An antibody Fv against a Pseudomonas response regulator

The surface this Fv covers on its target, a Pseudomonas response regulator, has two parts. One is a helix face that mixes aliphatic side chains with glutamates, and it lies mostly under VH. The other is a neighboring patch of strands and loop, bearing two histidines and an arginine, and it lies under VL.

The target sequence is: MGAGPAVLHVLLVEDDSTLRLLACEAIEALGHRAHACESAEAAEQMLRANAFQVLLSDVGLGGRSGLELARQVRDEYSGMHLVLASGHAVDLTREGLGMARLLPKPYDLAQLSALLGELAK

The starting Fv is: VH: QVQLVQSGAEVKKPGASVKLSCKASGYTSSVYLLHWVRQAPGQSLEWLGWISPNSGVTQYSQKFQDRVTITRDTSARTSYMELSSLRSGDTAVYFCARSEFMENPGTFDYWGKGTLVTVSS VL: DIQMTQSPDSLAVSLGERATINCKSSQSLYDYFDGINLLAWYQQKPGQPPKVLIYWASKRASGVPDRFSASGSGTDFTLTISSLQAADVAVYYCHQGYNRPSTFGQGTKVEIK

Here is the predicted structure of the unmutated complex.
């Protein structure tokens, strides 16, 4: 609520084109704005060009991992929320990402809604 | 050329439900959202919600969310809108309209011809 | 919800003269990510569905005559018909696609004087 935006601009990083499209549709259906790309390298370019409130990155990306990207965002873009999606168990605290949220894959619309709703507060 | 073909006029009594259809025909080259919009006699346009024909994901206007259901049949390239608990104020022409997902959001570039729903005792 | 207010409610213009319609939104429609205003204009003739004329506040849709032009940014938008023709008699609506629910102005009826 407060003075922050009611609508979150989410930078979505997902290398699978089908999953990327489905996630974009879900984010938009929840009343937020999705901005998608397929790699950590593309995400870096987008981050330099625009401000986002949320990083939602797959851990398993083709090039640099989502964990490496999240650490860079942690260090360079304070105030962004970090969400990592993974089909495998990840100890985020051990990875230096204790402030980040883990979104287990596969996730559904209800899980995403609860997450984004909490972050929009 | 994309065409949106809507089902025929309906006459209903208060308390009933109506289910309208919208079939996309012609070439559809991109991912799009299908919107439902109504217009009461002599009034402006009122948005009811959208569906992604690709995923089935929906978003509804808060005003209508308790009474409207939008579905699709992917194989028939048809979307359906059902409005329940009808009352005389629901008398309107109901349009389906298309927007491109992501590339040109927020613009309804193709419209069906509309379906008149009359609610009277 | 974003309120969309058009002025005037109706407009009578002589053939060949300029028609001007204004639209005001209750909040900015500017999307800084793409550098566009998420506002569209539609024309609706009796018994027909709306037809898009302008999107992104100023870009003319395919097949729309160049006598239709539009401008504006943020909260204030204008549709202009530079030389009114008989075929332009219709109701015109502005529409915001910025936030849900998507909302429309109340319409402006354009007639020949």
């Amino acid at each position: 609520m407060g003075a922050g935006p009611a609508v979150l601009h989410v930078l979505l990083v997902e290398d699978d084109s089908t999953l990327r499209l489905l996630a974009c549709e879900a984010i938009e259906a929840l009343g937020h704005r999705a901005h998608a790309c397929e790699s950590a390298e593309a995400a870096e370019q987008m981050l330099r060009a625009n401000a986002f409130q949320v990083l939602l990155s797959d851990v398993g990306l083709g090039g640099r991992s989502g964990l490496e990207l999240a650490r860079q965002v942690r260090d360079e873009y304070s105030g962004m929320h970090l969400v990592l999606a993974s089909g495998h168990a990840v100890d985020l605290t051990r990875e230096g990402l204790g402030m980040a949220r883990l979104l287990p894959k596969p996730y559904d619309l209800a899980q995403l809604s609860a997450l984004l709703g909490e972050l929009a507060k | 050329q994309v065409q949106l073909v809507q089902s025929g006029a309906e006459v209903k009594k208060p308390g009933a439900s109506v289910k309208l259809s919208c079939k996309a025909s012609g070439y559809t080259s991109s991912v799009y959202l299908l919107h439902w919009v109504r217009q009461a006699p002599g009034q402006s346009l009122e948005w009811l919600g959208w569906i992604s024909p690709n995923s089935g994901v929906t978003q509804y206007s808060q005003k209508f969310q308790d009474r409207v259901t939008i579905t699709r049949d992917t194989s028939a390239r048809t979307s359906y809108m059902e409005l329940s608990s009808l009352r005389s104020g629901d008398t309107a022409v109901y349009f389906c309209a298309r927007s491109e997902f992501m590339e040109n959001p927020g613009t309804f570039d193709y419209w069906g011809k509309g379906t008149l729903v009359t609610v009277s005792s | 919800d974003i309120q969309m207010t058009q002025s005037p409610d109706s407009l009578a213009v002589s053939l060949g003269e300029r028609a001007t319609i204004n639209c005001k939104s209750s909040q900015s429609l500017y999307d800084y990510f793409d550098g566009i205003n998420l506002l569209a204009w539609y024309q609706q003739k009796p018994g027909q569905p709306p037809k898009v004329l302008i999107y992104w506040a100023s870009k003319r849709a395919s097949g729309v005559p160049d006598r239709f032009s539009a401008s504006g940014s943020g909260t204030d938008f204008t549709l202009t018909i530079s030389s009114l023709q008989a075929a332009d008699v219709a109701v015109y609506y502005c529409h915001q696609g910025y936030n849900r629910p998507s909302t429309f102005g109340q319409g402006t009826k354009v007639e020949i004087k």

Every structure and every effect on binding here comes from computation, not from experiment. Numbering is sequential along each chain, with no antibody scheme applied. Binder residues are marked VH or VL, and unmarked residues are the target's. Each step makes one substitution in the parent sequence, meaning the best design so far.

We begin with VH T58I in CDR-H2, where the threonine only grazes target A29. The substitution is predicted to be unfavorable, and it is dropped. Isoleucine makes the same marginal contact, so the interface offers no clear explanation.

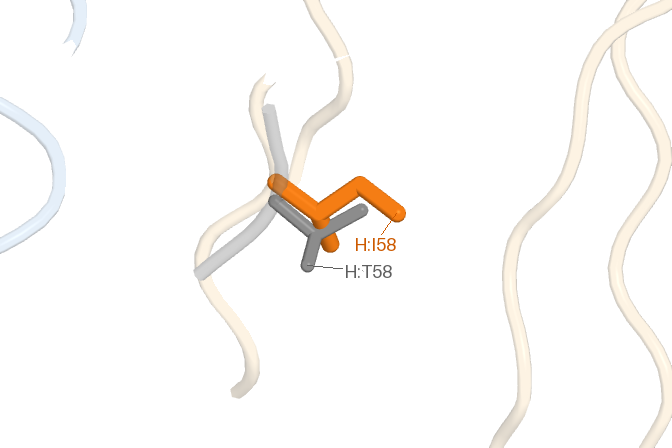
VH T58I is shown with the old side chain in gray and the new in orange; target residues, blue in the close-ups, are too distant to appear here. In every panel, a dashed line is a polar contact in that particular model; the text counts only contacts that most of the models share.

VH S52T alters one of three CDR-H2 residues that hydrogen bond to target E25, the others being VH N54 and VH S55. With threonine, the binder is predicted to hold the target far less firmly, so serine stays. The variant cannot be placed reliably on the target. Threonine keeps the hydroxyl, so I suspect its extra methyl crowds the cluster around the carboxylate.

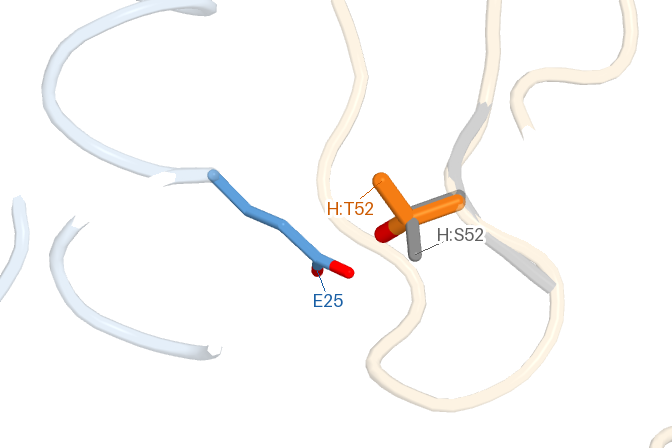
VH S52T is shown beside target E25, with the variant laid onto the parent's pose.

VL F33I replaces a CDR-L1 phenylalanine that lies against target H9, H35, N50, A51 and F52. Once it is made, the modelled interaction is severely undermined, and the parent sequence stands. No dependable pose emerges. A branched aliphatic group is probably a poor substitute for a flat ring among these histidine and phenylalanine side chains.

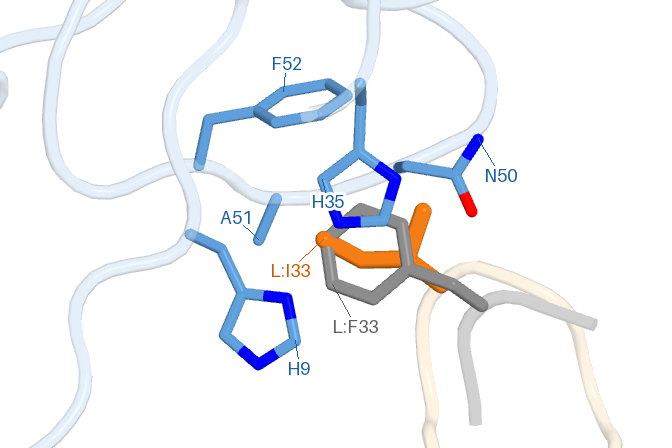
VL F33I is shown with target H9, H35, N50, A51 and F52.

VH Q59F removes a CDR-H2 glutamine that rests on target A29 and hydrogen bonds to its backbone. The prediction is essentially no effect, and glutamine is retained. The new ring contacts A29 and G31, perhaps burying enough surface to offset the lost hydrogen bond.

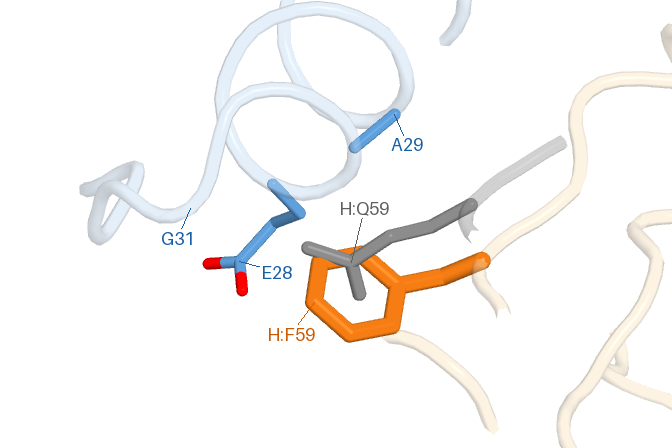
VH Q59F is shown with target E28, A29 and G31.

VL Y32L changes a CDR-L1 tyrosine that just brushes target N50. With leucine, the binder is expected to grip much less firmly, and the substitution is discarded. The complex no longer has a well-defined pose. So slight an original contact does not explain this, though the ring may help shape the loop.

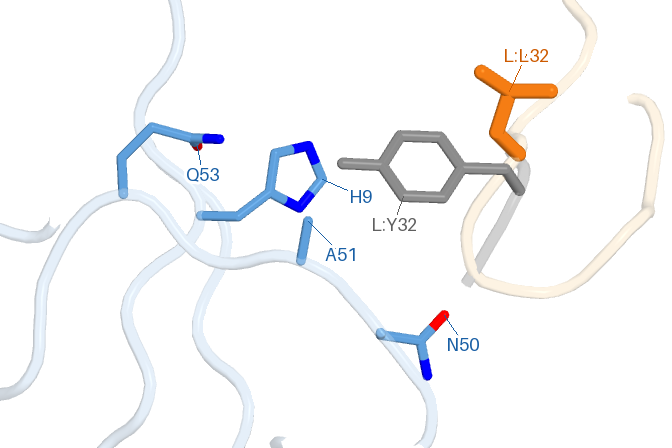
VL Y32L is shown near target H9, N50, A51 and Q53, with the variant laid onto the parent's pose.

VL F33H puts a smaller, polar ring in place of the phenylalanine on the target patch around H9, H35 and F52. Once it is made, the computed interaction remains about as strong as in the parent sequence, which is kept. The Fv sits differently, however, with the histidine against target G60. The tie therefore compares two binding arrangements, and does not show that histidine can do the phenylalanine's job.

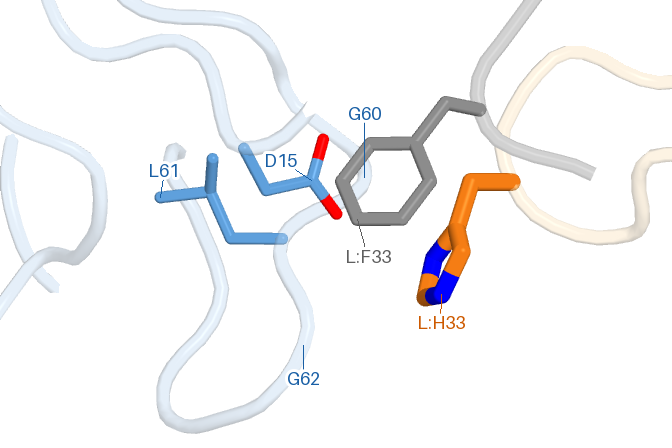
VL F33H is shown with target D15, G60, L61 and G62, with the parent laid onto the new pose.

VL Y32H returns to the tyrosine at the fringe of target N50. The prediction is strongly favorable, and this variant becomes the parent sequence. Histidine hydrogen bonds to N50. Elsewhere VH V57 comes onto target A29 and VL Y98 gains a backbone hydrogen bond to target R33, while VH Q59 loses both its contacts with A29. A compact polar ring plausibly suits the asparagine better than tyrosine does, while keeping a flatness that leucine lacks. Some of the gain may come from the wider adjustment.

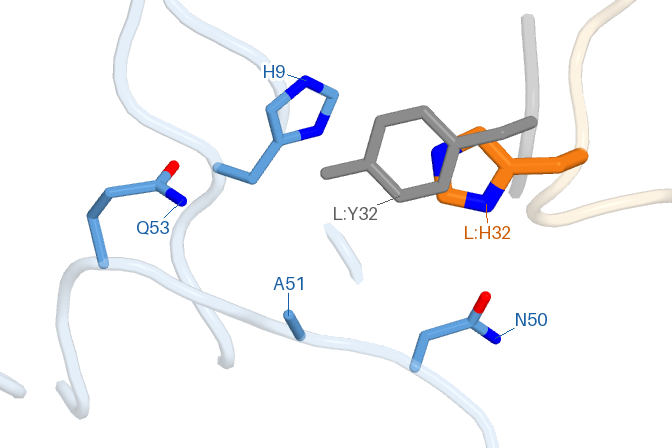
VL Y32H is shown with target H9, N50, A51 and Q53.

VH F101Y adds a hydroxyl to the CDR-H3 ring that sits on target L21, C24, E25 and E28. With tyrosine, the predicted hold on the target is far weaker, so phenylalanine stays. The variant's placement is uncertain. My reading is that the ring fits closely against the helix, leaving the hydroxyl without room or a suitable partner.

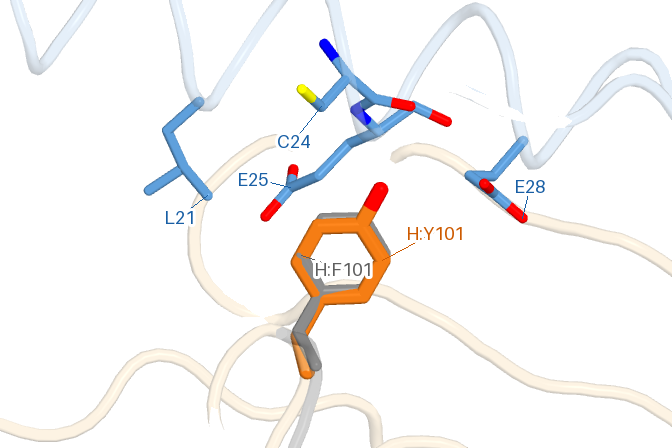
VH F101Y is shown with target L21, C24, E25 and E28.

VL F33I is now made alongside VL H32, in a parent sequence whose phenylalanine touches target H9, H35, N50 and F52. Once isoleucine is in, the computed interaction is greatly weakened, and the change is dropped. The Fv adopts another pose, with isoleucine on target G60, which again suggests that it cannot anchor the original patch.

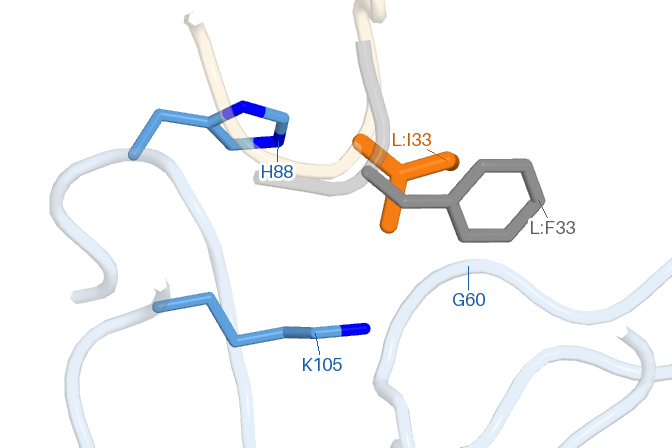
VL F33I is shown with target G60, H88 and K105, with the parent laid onto the new pose.

VL R100L removes a CDR-L3 arginine that forms a salt bridge with target E28 but also lies near the positive charge of target R33. The substitution is predicted to be highly unfavorable, and arginine is kept. There is no trustworthy pose to inspect, but the salt bridge is probably worth more than any relief from repulsion.

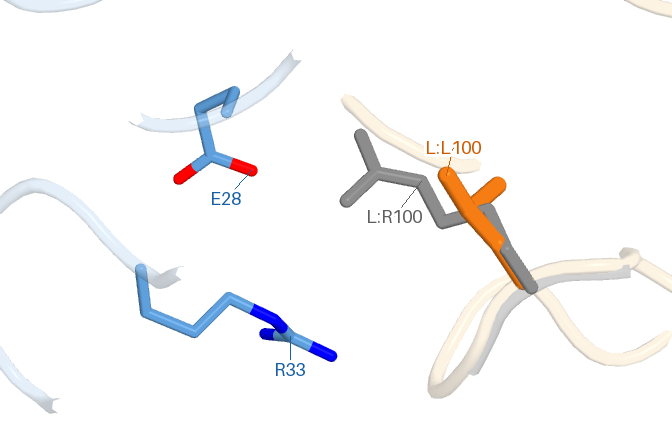
VL R100L is shown with target E28 and R33, with the variant laid onto the parent's pose.

VH V31I lengthens a CDR-H1 side chain resting on target L21. With isoleucine, the modelled binder holds far less firmly, so valine remains. The L21 contact survives, VH M102 gains a contact with target C24, and VH V57 loses one with target E25. The extra carbon may nudge VH along the helix, but these modest changes do not account for so large a loss.

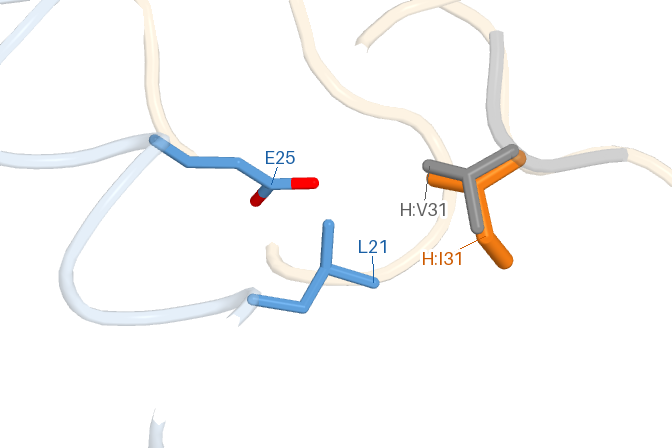
VH V31I is shown with target L21 and E25.

VL F33H is next made in the VL H32 background, replacing the ring on target H9, H35, N50 and F52. Once it is made, the predicted interaction is sharply undermined, and the parent sequence is unchanged. The Fv again moves, bringing histidine onto target G60 and L61. Presumably this kind of alternative pose can match the starting design but not the improved parent.

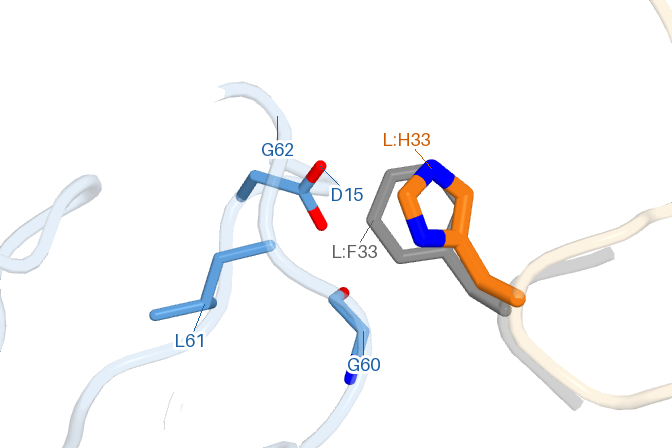
VL F33H in the VL H32 background is shown with target D15, G60, L61 and G62, with the parent laid onto the new pose.

VH V57F enlarges a CDR-H2 valine that contacts target E25 and A29. The computed effect is favorable, and the substitution joins VL Y32H in the parent sequence. Phenylalanine keeps both contacts and also reaches target L22, A26 and L109. The likely benefit is burial of a hydrophobic helical surface that valine is too short to cover.

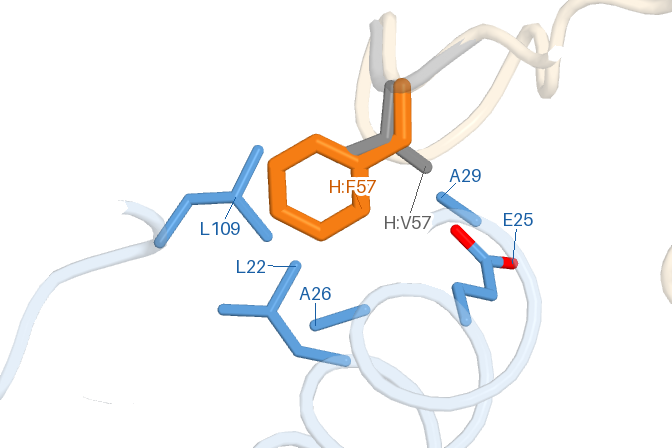
VH V57F is shown with target L22, E25, A26, A29 and L109.

VL F33L exchanges the ring on target H9, H35, N50 and F52 for leucine. With it, the binder is predicted to hold much less firmly, and phenylalanine is retained. Leucine touches the same residues, so the identity of the neighbors does not explain the loss. I infer that a broad aromatic face fits them better than an aliphatic group does.

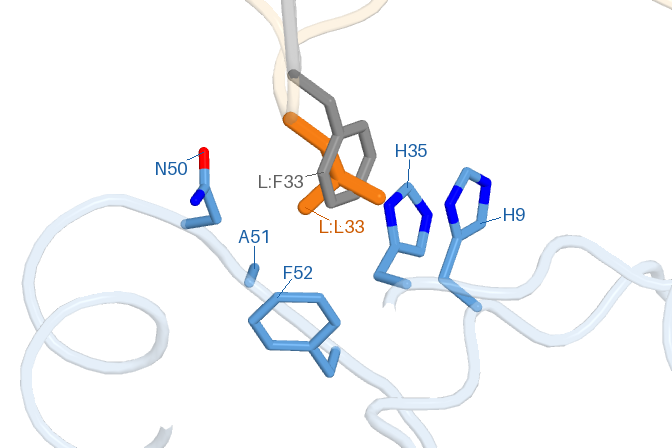
VL F33L is shown with target H9, H35, N50, A51 and F52.

The best design carries VL Y32H and VH V57F. It has a confidently modelled interface and is predicted to bind far better than the starting Fv.

Its sequence is: VH: QVQLVQSGAEVKKPGASVKLSCKASGYTSSVYLLHWVRQAPGQSLEWLGWISPNSGFTQYSQKFQDRVTITRDTSARTSYMELSSLRSGDTAVYFCARSEFMENPGTFDYWGKGTLVTVSS VL: DIQMTQSPDSLAVSLGERATINCKSSQSLYDHFDGINLLAWYQQKPGQPPKVLIYWASKRASGVPDRFSASGSGTDFTLTISSLQAADVAVYYCHQGYNRPSTFGQGTKVEIK

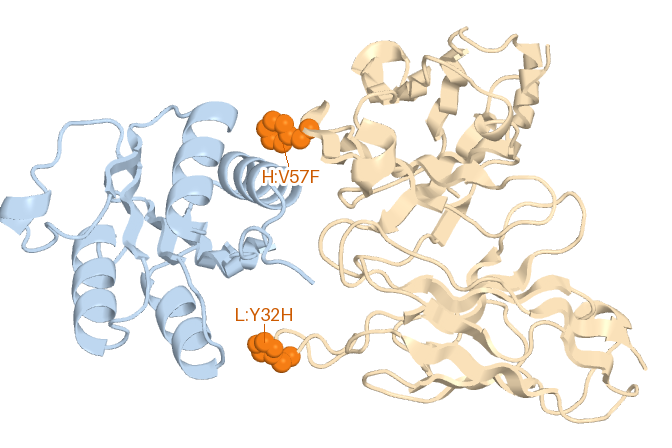
The whole final complex is shown with the target in pale blue, the binder in pale orange, and the side chains of VL H32 and VH F57 as orange spheres.

On the target's helical face, the predictions favor phenylalanine at VH 101 against L21 and C24, and phenylalanine at VH 57 reaching L22, A26 and L109. Valine is preferred to isoleucine at VH 31, and VH W50, never varied, covers E28 and A29. Both target glutamates have polar partners worth keeping: VH S52, VH N54 and VH S55 for E25, and VL R100 for E28.

On the strand and loop patch, the predictions favor phenylalanine at VL 33, with the backbone hydrogen bond from VL Y98 to target R33 also present. They favor histidine at VL 32 as well, although its hydrogen bond to N50 is not among the final model's contacts and may not be the whole reason. They argue against aliphatic residues at VL 32 or VL 33, histidine at VL 33, isoleucine at VH 58, and losing the charge at VL 100. Extra bulk is expected to help at VH 57, where there is more hydrophobic surface to reach, whereas a single added methyl or hydroxyl at VH 31, VH 52 or VH 101 is predicted to be costly.